# A nanobody against an actinomycete acyl carrier protein

The target was an acyl carrier protein from Actinomycetes: MSSTDTTGPATTETAEPGSDGVVQALRSYLVEEFLPGTEPERVGTDLDLMNSGVLDSLGLLKLIAWIESRFEVGVDDTDLDPENFRSISAIAGFVSRARSDGR

The starting binder was this nanobody, numbered sequentially along its chain: EVQLLESGGGEVQPGGSLRLSCAASGFTFSEAALSWYRQAPGKQREWVSVIAGSGSTDYAESVKGRFTISRDNAKNTLYLQMSSLRAEDTAVYYCAKFTLTPESMKRYWGQGTLVTVKP

Backbone model:
């Protein structure tokens, strides 16, 4: 089952990034801010960003602020659960759910 | 109980300066990651700046070079020094405390202080 409503094979321009576009944006951001010199595709989508030491509390606060701005979603206080932000996959899932809720 | 109280807001002319304060209590201030956010009317709240317990700082690109975050651990007070103010800096400014443990993420907010930069 396709997860996209624009399932055309080569959608190079989009108003909102799909799930794969969210993952790639997260990889690029994490490399630029926290992992300089790492190729973005080498950042595993299931890597534990907190236990690996990639993010401390400052880094996580910045990441959340970036997520809100980049994907235009709200992270309210009830969304602050480590499981929502533990990995690229978890964050992508959060963004998808927040968009479905119209947040 | 965590308490955060902002003050220092007011009206300024473009290019002016203002210093915001956030008096804090109910936690070990020197260890906390503390931040400023702002919200203009009808807009999404946005992050402005953060200072870690270590003293490390960072800023949103829109305020870099104009705003300076600092803390006074003896007075349990967080500051935001704002300079070269522009009309787009008009907003309610909030201080916030972010708590991260392996099991918990929590964010606490002050009530906010209004900054108005006259066009």
């Amino acid at each position: 089952m396709s997860s996209t409503d624009t399932t055309g094979p080569a959608t190079t321009e989009t108003a909102e990034p799909g799930s794969d576009g969210v993952v790639q944006a997260l990889r690029s951001y994490l490399v630029e801010e926290f992992l300089p010199g790492t190729e973005p595709e080498r950042v595993g989508t299931d890597l534990d960003l907190m236990n690996s030491g990639v993010l401390d509390s400052l880094g996580l606060l910045k990441l959340i602020a970036w997520i809100e701005s980049r994907f235009e979603v709200g992270v309210d206080d009830t969304d602050l659960d480590p499981e929502n932000f533990r990995s690229i996959s978890a964050i992508a899932g959060f963004v998808s759910r927040a968009r479905s809720d119209g947040r | 109980e965590v308490q955060l109280l902002e003050s220092g807001g007011g009206e300024v002319q473009p290019g002016g300066s203002l210093r915001l304060s956030c008096a804090a209590s109910g936690f070990t201030f020197s260890e906390a990651a503390l931040s400023w956010y702002r919200q203009a009317p009808g807009k999404q709240r946005e992050w402005v700046s953060v200072i870690a317990g270590s003293g490390s700082t960072d800023y949103a690109e829109s305020v870099k070079g104009r705003f300076t975050i600092s803390r006074d651990n003896a007075k349990n007070t967080l500051y935001l020094q704002m300079s070269s103010l522009r009309a787009e800096d008009t907003a309610v400014y909030y201080c916030a405390k972010f708590t991260l443990t392996p099991e918990s993420m929590k964010r606490y907010w002050g009530q906010g202080t209004l900054v108005t930069v006259k066009p």

Nothing was measured at the bench; all structures and effects on binding are a model's predictions.

## CDR2 and CDR3 at opposite edges of the site

The first step, D58→S in the binder's CDR2, had a neutral predicted effect. The aspartate had formed a salt bridge with target K62 but also lay near the like-charged target E33. Serine still rested against K62, and losing the attraction and the repulsion together may have balanced out. The starting design remained the baseline.

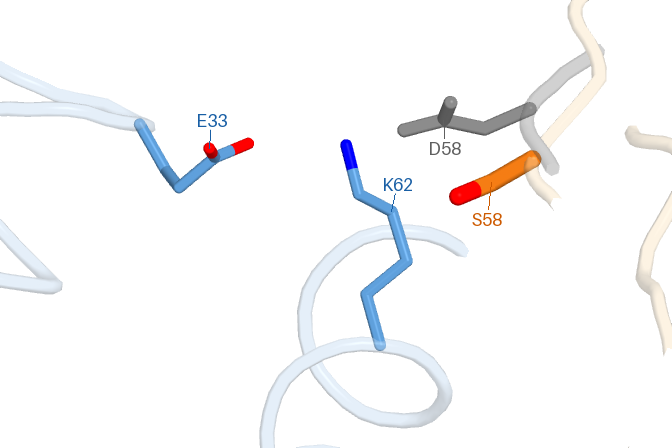
D58→S beside target E33 and K62, with the old side chain in gray, the new one in orange and target residues in blue. The close-ups each come from a single predicted structure, whose polar contacts are dashed; some don't hold up in repeat predictions, and the text doesn't count them.

For S104→G in CDR3, the predicted effect was negative. Both residues only grazed target P82, and binder L100 even gained a contact with target M50, so the contacts did not explain the loss. Glycine may have made the loop too flexible.

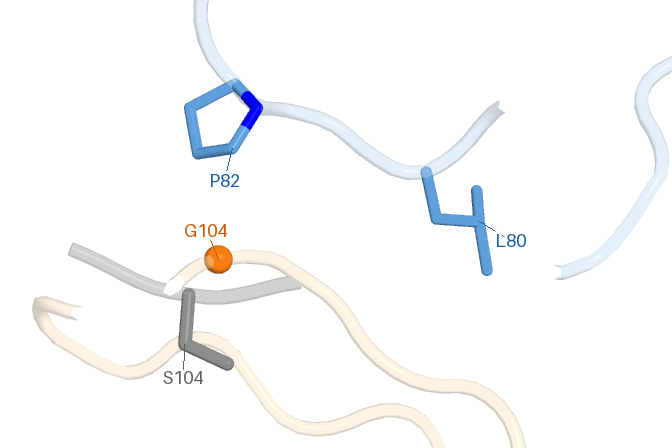
S104→G near target L80 and P82.

R107→W, also in CDR3, had a large negative predicted effect. Arginine had made a salt bridge with target D77, hydrogen-bonded to the backbone of target V75 and lain against target L80. Tryptophan kept L80 and reached target L61, but this nonpolar contact apparently could not repay the loss of both polar bonds.

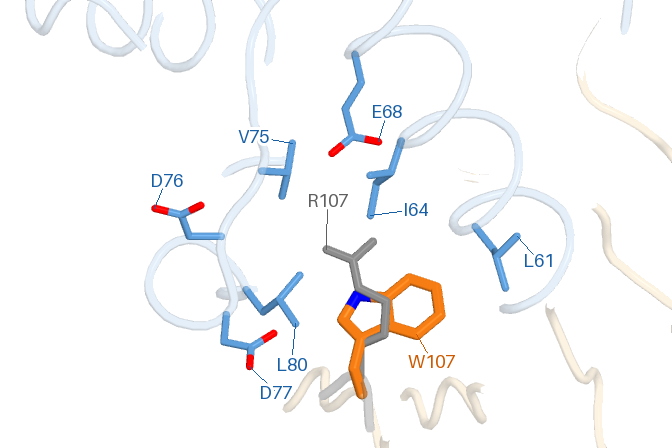
R107→W among target L61, V75, D77 and L80.

## Around target L61 and L80

The predicted effect of S35→I in CDR1 was neutral. Serine had scarcely reached target L61, whereas isoleucine packed against it. The added contact brought no evident benefit, and the change was not kept.

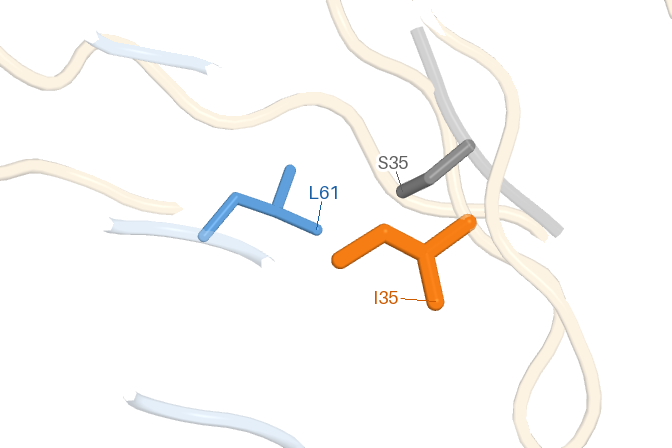
S35→I next to target L61.

L100→R in CDR3 was likewise neutral in the prediction. Leucine had rested on target S57 and L60; arginine instead lay against target M50 and hydrogen-bonded to the backbone of target L55. Its long aliphatic stem and polar tip seem to have found an equivalent set of partners. Leucine stayed in the baseline.

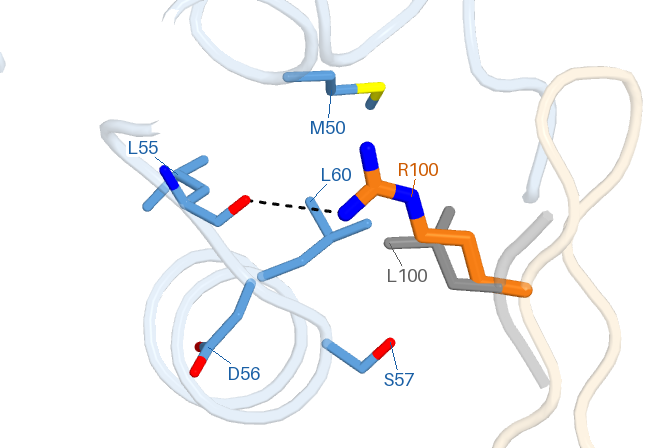
L100→R with target M50, L55, S57 and L60.

With R107→Y, the predicted effect was negative. Like tryptophan, tyrosine leaned on target L61 and L80 while giving up the bonds to target D77 and V75. Its hydroxyl can donate a hydrogen bond, but here it replaced neither of arginine's polar interactions.

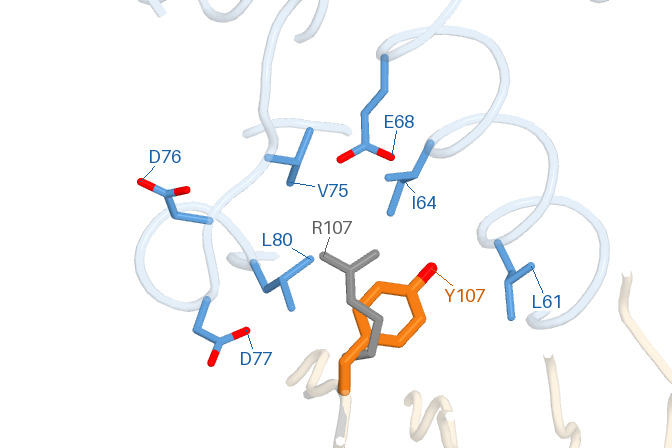
R107→Y among target L61, V75, D77 and L80.

M105→G in CDR3 produced a strongly negative predicted effect. Methionine had nestled among target L60, L80, D81, P82 and F85, and with glycine the model could not place the binder reliably. Removing the side chain probably emptied a largely hydrophobic pocket that anchored the loop.

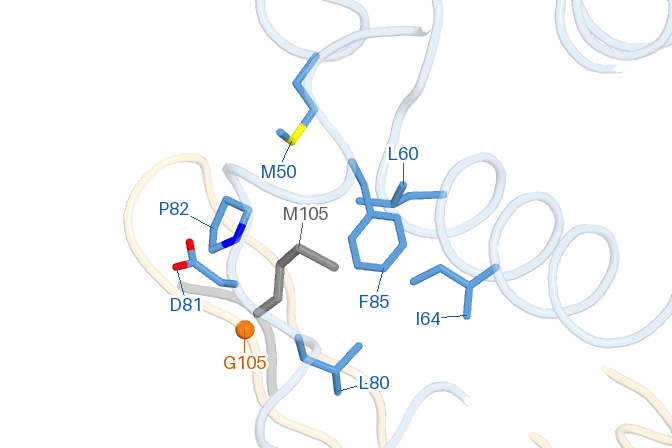
M105→G with target L60, L80, D81, P82 and F85.

The next step, A52→L in CDR2, was negative in its predicted effect. Leucine touched target L58 just as alanine had, with no new partner, while binder M105 lost contact with target D81. The extra bulk may have shifted the way the binder sat on the target.

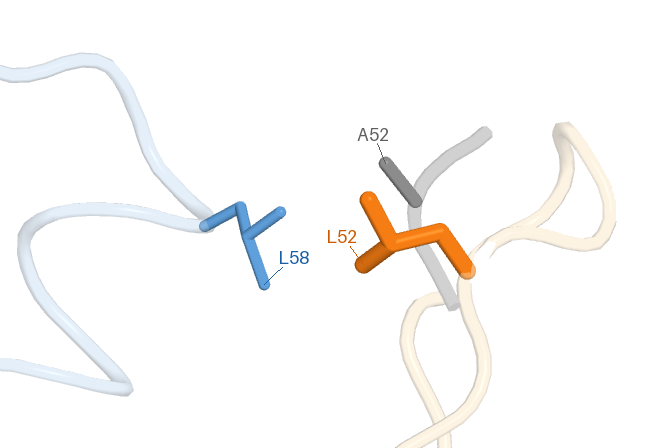
A52→L beside target L58.

R107→K had a negative predicted effect. Lysine preserved the charge and the contact with target L80, but bonded to neither target D77 nor V75. Elsewhere, binder W109 lost its hydrogen bond to D77, and binder A52 and M105 parted from target L58 and D81, respectively. A new backbone hydrogen bond between binder L100 and target S57 did not compensate. The site appeared to need the reach and multiple donors of arginine's guanidinium group as well as its charge.

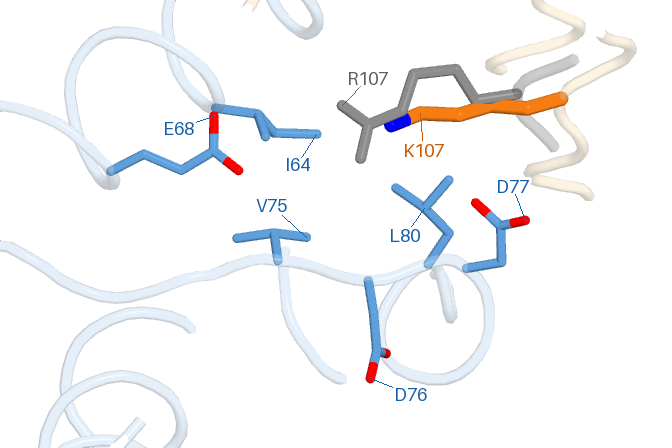
R107→K near target V75, D77 and L80.

For F98→R in CDR3, the predicted effect was large and negative. Phenylalanine had lain against target L61, in the hydrophobic middle of the site, and the arginine variant yielded no dependable model of the complex. Burying a charge among nonpolar side chains is costly, which is a likely reason.

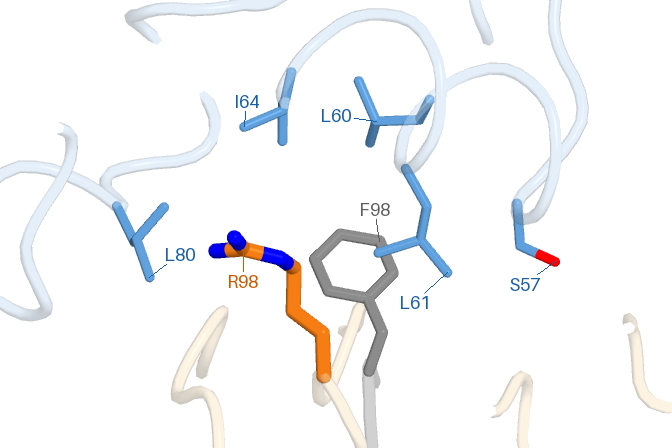
F98→R facing target S57, L60, L61 and I64.

V50→M in CDR2 came out neutral in the prediction. Valine already touched target L58 and L61, and methionine kept both while extending to target K62. There seemed to be room for a longer side chain but little reward for it, so valine stayed.

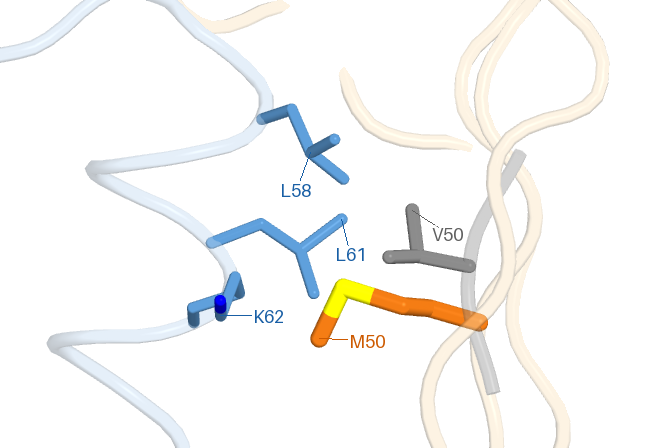
Binder V50→M alongside target L58, L61 and K62.

## CDR3 along target L80 to F85

The predicted effect of S104→I was positive, and this design became the baseline. Isoleucine, like serine, only brushed target P82, so direct contacts did not account for the gain. A β-branched residue restricts the backbone and may have steadied CDR3, an inference that also fits the loss with glycine at this position.

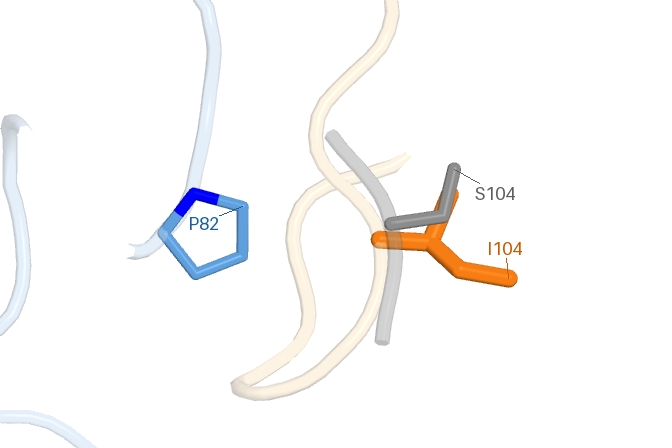
S104→I near target P82.

On the baseline now carrying I104, K106→V had a neutral predicted effect. Neither side chain made more than glancing contact with target L80, which suggests that this CDR3 position contributed little directly. Lysine was retained.

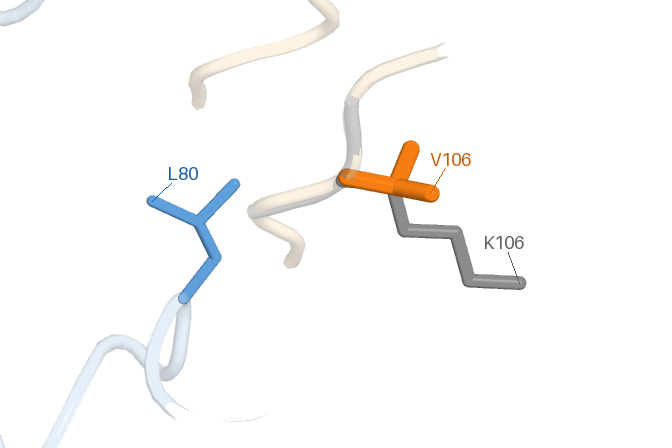
K106→V near target L80.

M105→I gave a negative predicted effect. Isoleucine held on to target L60, L80 and P82 but no longer reached D81 or F85. Nearby, binder L100 lost a contact with target L61, and binder P102 came away from target M50 and N51. Hydrophobicity alone seemed insufficient: the pocket probably suited methionine's longer, unbranched and more pliable chain.

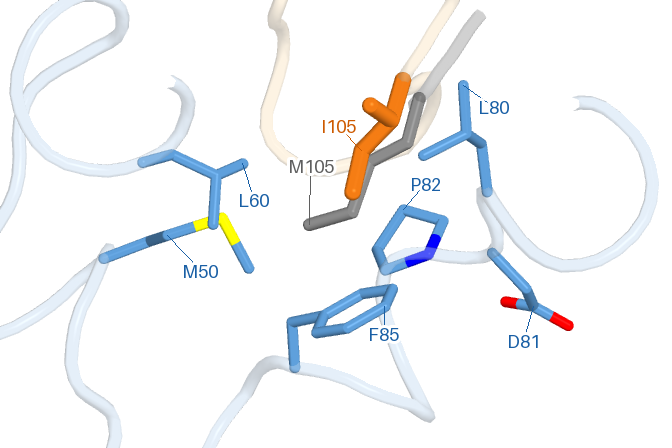
M105→I among target L60, L80, D81, P82 and F85.

## The target's aspartates D56 and D77

In CDR2, S56→R was neutral in predicted effect. Serine had hardly met target L58, while arginine lay against it and formed a salt bridge with target D56. An ion pair at the rim may earn little once the costs of shedding water and ordering a long side chain are paid. The change was not carried forward.

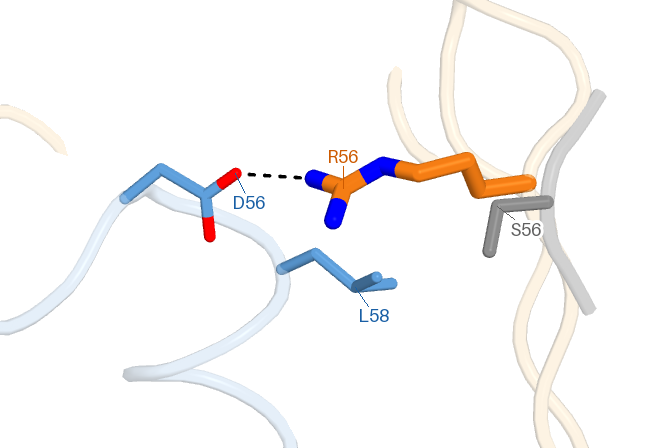
Binder S56→R beside target D56 and L58.

A strongly negative predicted effect followed from R107→N. Asparagine still touched target L80 but made neither bond to target D77 or V75, presumably because it is short and uncharged. Other CDR3 contacts shifted too: binder F98 gained target S57 and L60, binder L100 lost target L61, and binder P102 lost target M50 and N51.

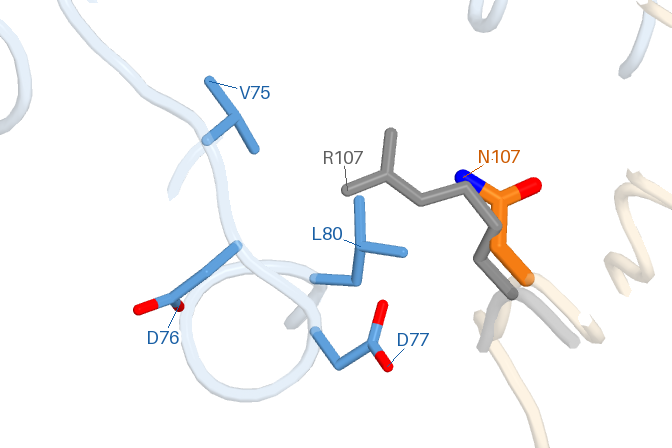
R107→N with target V75, D76, D77 and L80.

R107→Y was then repeated on the I104 baseline, where its predicted effect was strongly negative. The arginine that had tied CDR3 to target V75 and D77 was gone, and this time no trustworthy bound arrangement emerged. The direction matched the earlier tyrosine step, although the greater size remained unexplained.

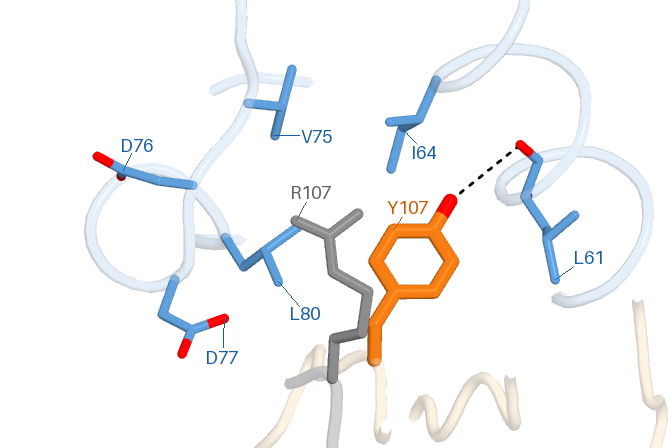
R107→Y shown with target L61, V75, D77 and L80.

## CDR1 and the target helix bearing L58 and L61

A33→L in CDR1 had a large positive predicted effect. Alanine had made no lasting contact with the target, whereas leucine reached target S57, L58 and L61. It probably filled a gap over the helix, covering nonpolar surface next to that already engaged by binder V50 and F98. The change joined I104 in the baseline.

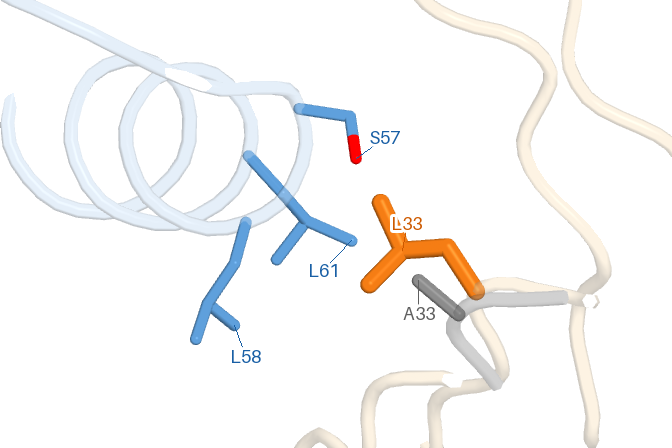
A33→L facing target S57, L58 and L61.

Against that baseline, the predicted effect of S35→N was negative. Asparagine, like serine, only skimmed target L61, but its neighbours loosened: binder W47, V50 and D58 lost their packing against target A65, L61 and K62, respectively. Since isoleucine had been tolerated here earlier, a polar amide beside the hydrophobic patch is a likelier cause than size alone, though binder L33 may also have left less room. Serine was kept.

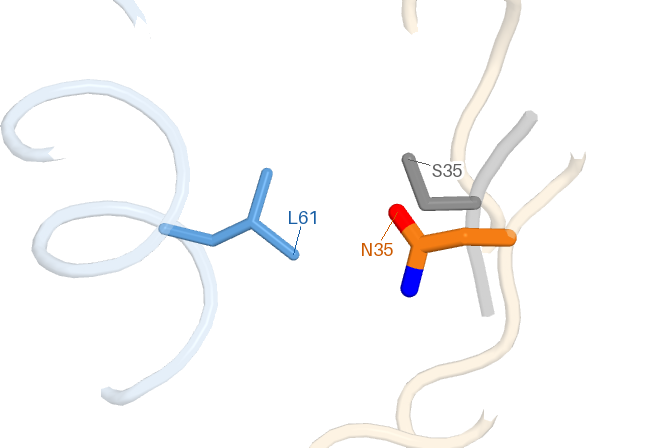
S35→N next to target L61.

## The interface as a whole

The best design carried S104→I + A33→L, with a strongly positive predicted effect relative to the start and a confidently modelled interface. Its sequence was: EVQLLESGGGEVQPGGSLRLSCAASGFTFSEALLSWYRQAPGKQREWVSVIAGSGSTDYAESVKGRFTISRDNAKNTLYLQMSSLRAEDTAVYYCAKFTLTPEIMKRYWGQGTLVTVKP

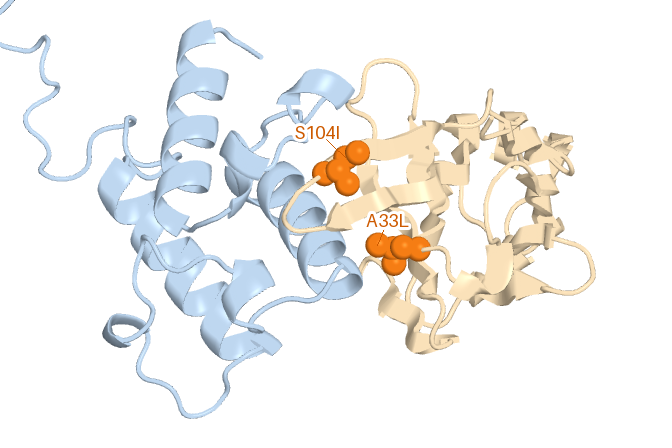
The whole final complex, with the target in pale blue, the binder in pale orange and the side chains changed by S104→I + A33→L as orange spheres.

The predictions favored a binder that covered target L58 and L61 with nonpolar side chains. Binder L33, V50 and F98 did this together with framework W47 and a small A52, while binder L100 and P102 extended the contact toward target L60 and M50. Two CDR3 positions had more exact needs. Position 105 favored methionine, long and flexible enough to reach target F85. Position 107 favored arginine, which alone among the residues tried engaged both target D77 and the V75 backbone, with binder W109 adding a hydrogen bond to D77. Isoleucine was preferred at binder position 104, possibly for the loop's shape.

The predictions argued against glycine at binder positions 104 and 105, arginine in place of F98, the bulk of leucine at 52, asparagine at 35 and every tested replacement of R107. Extra contacts from binder positions 35, 50 and 56 earned nothing evident. What they favored most was keeping the existing anchors and bringing a hydrophobic side chain onto the target's leucines from a position that had not yet reached them.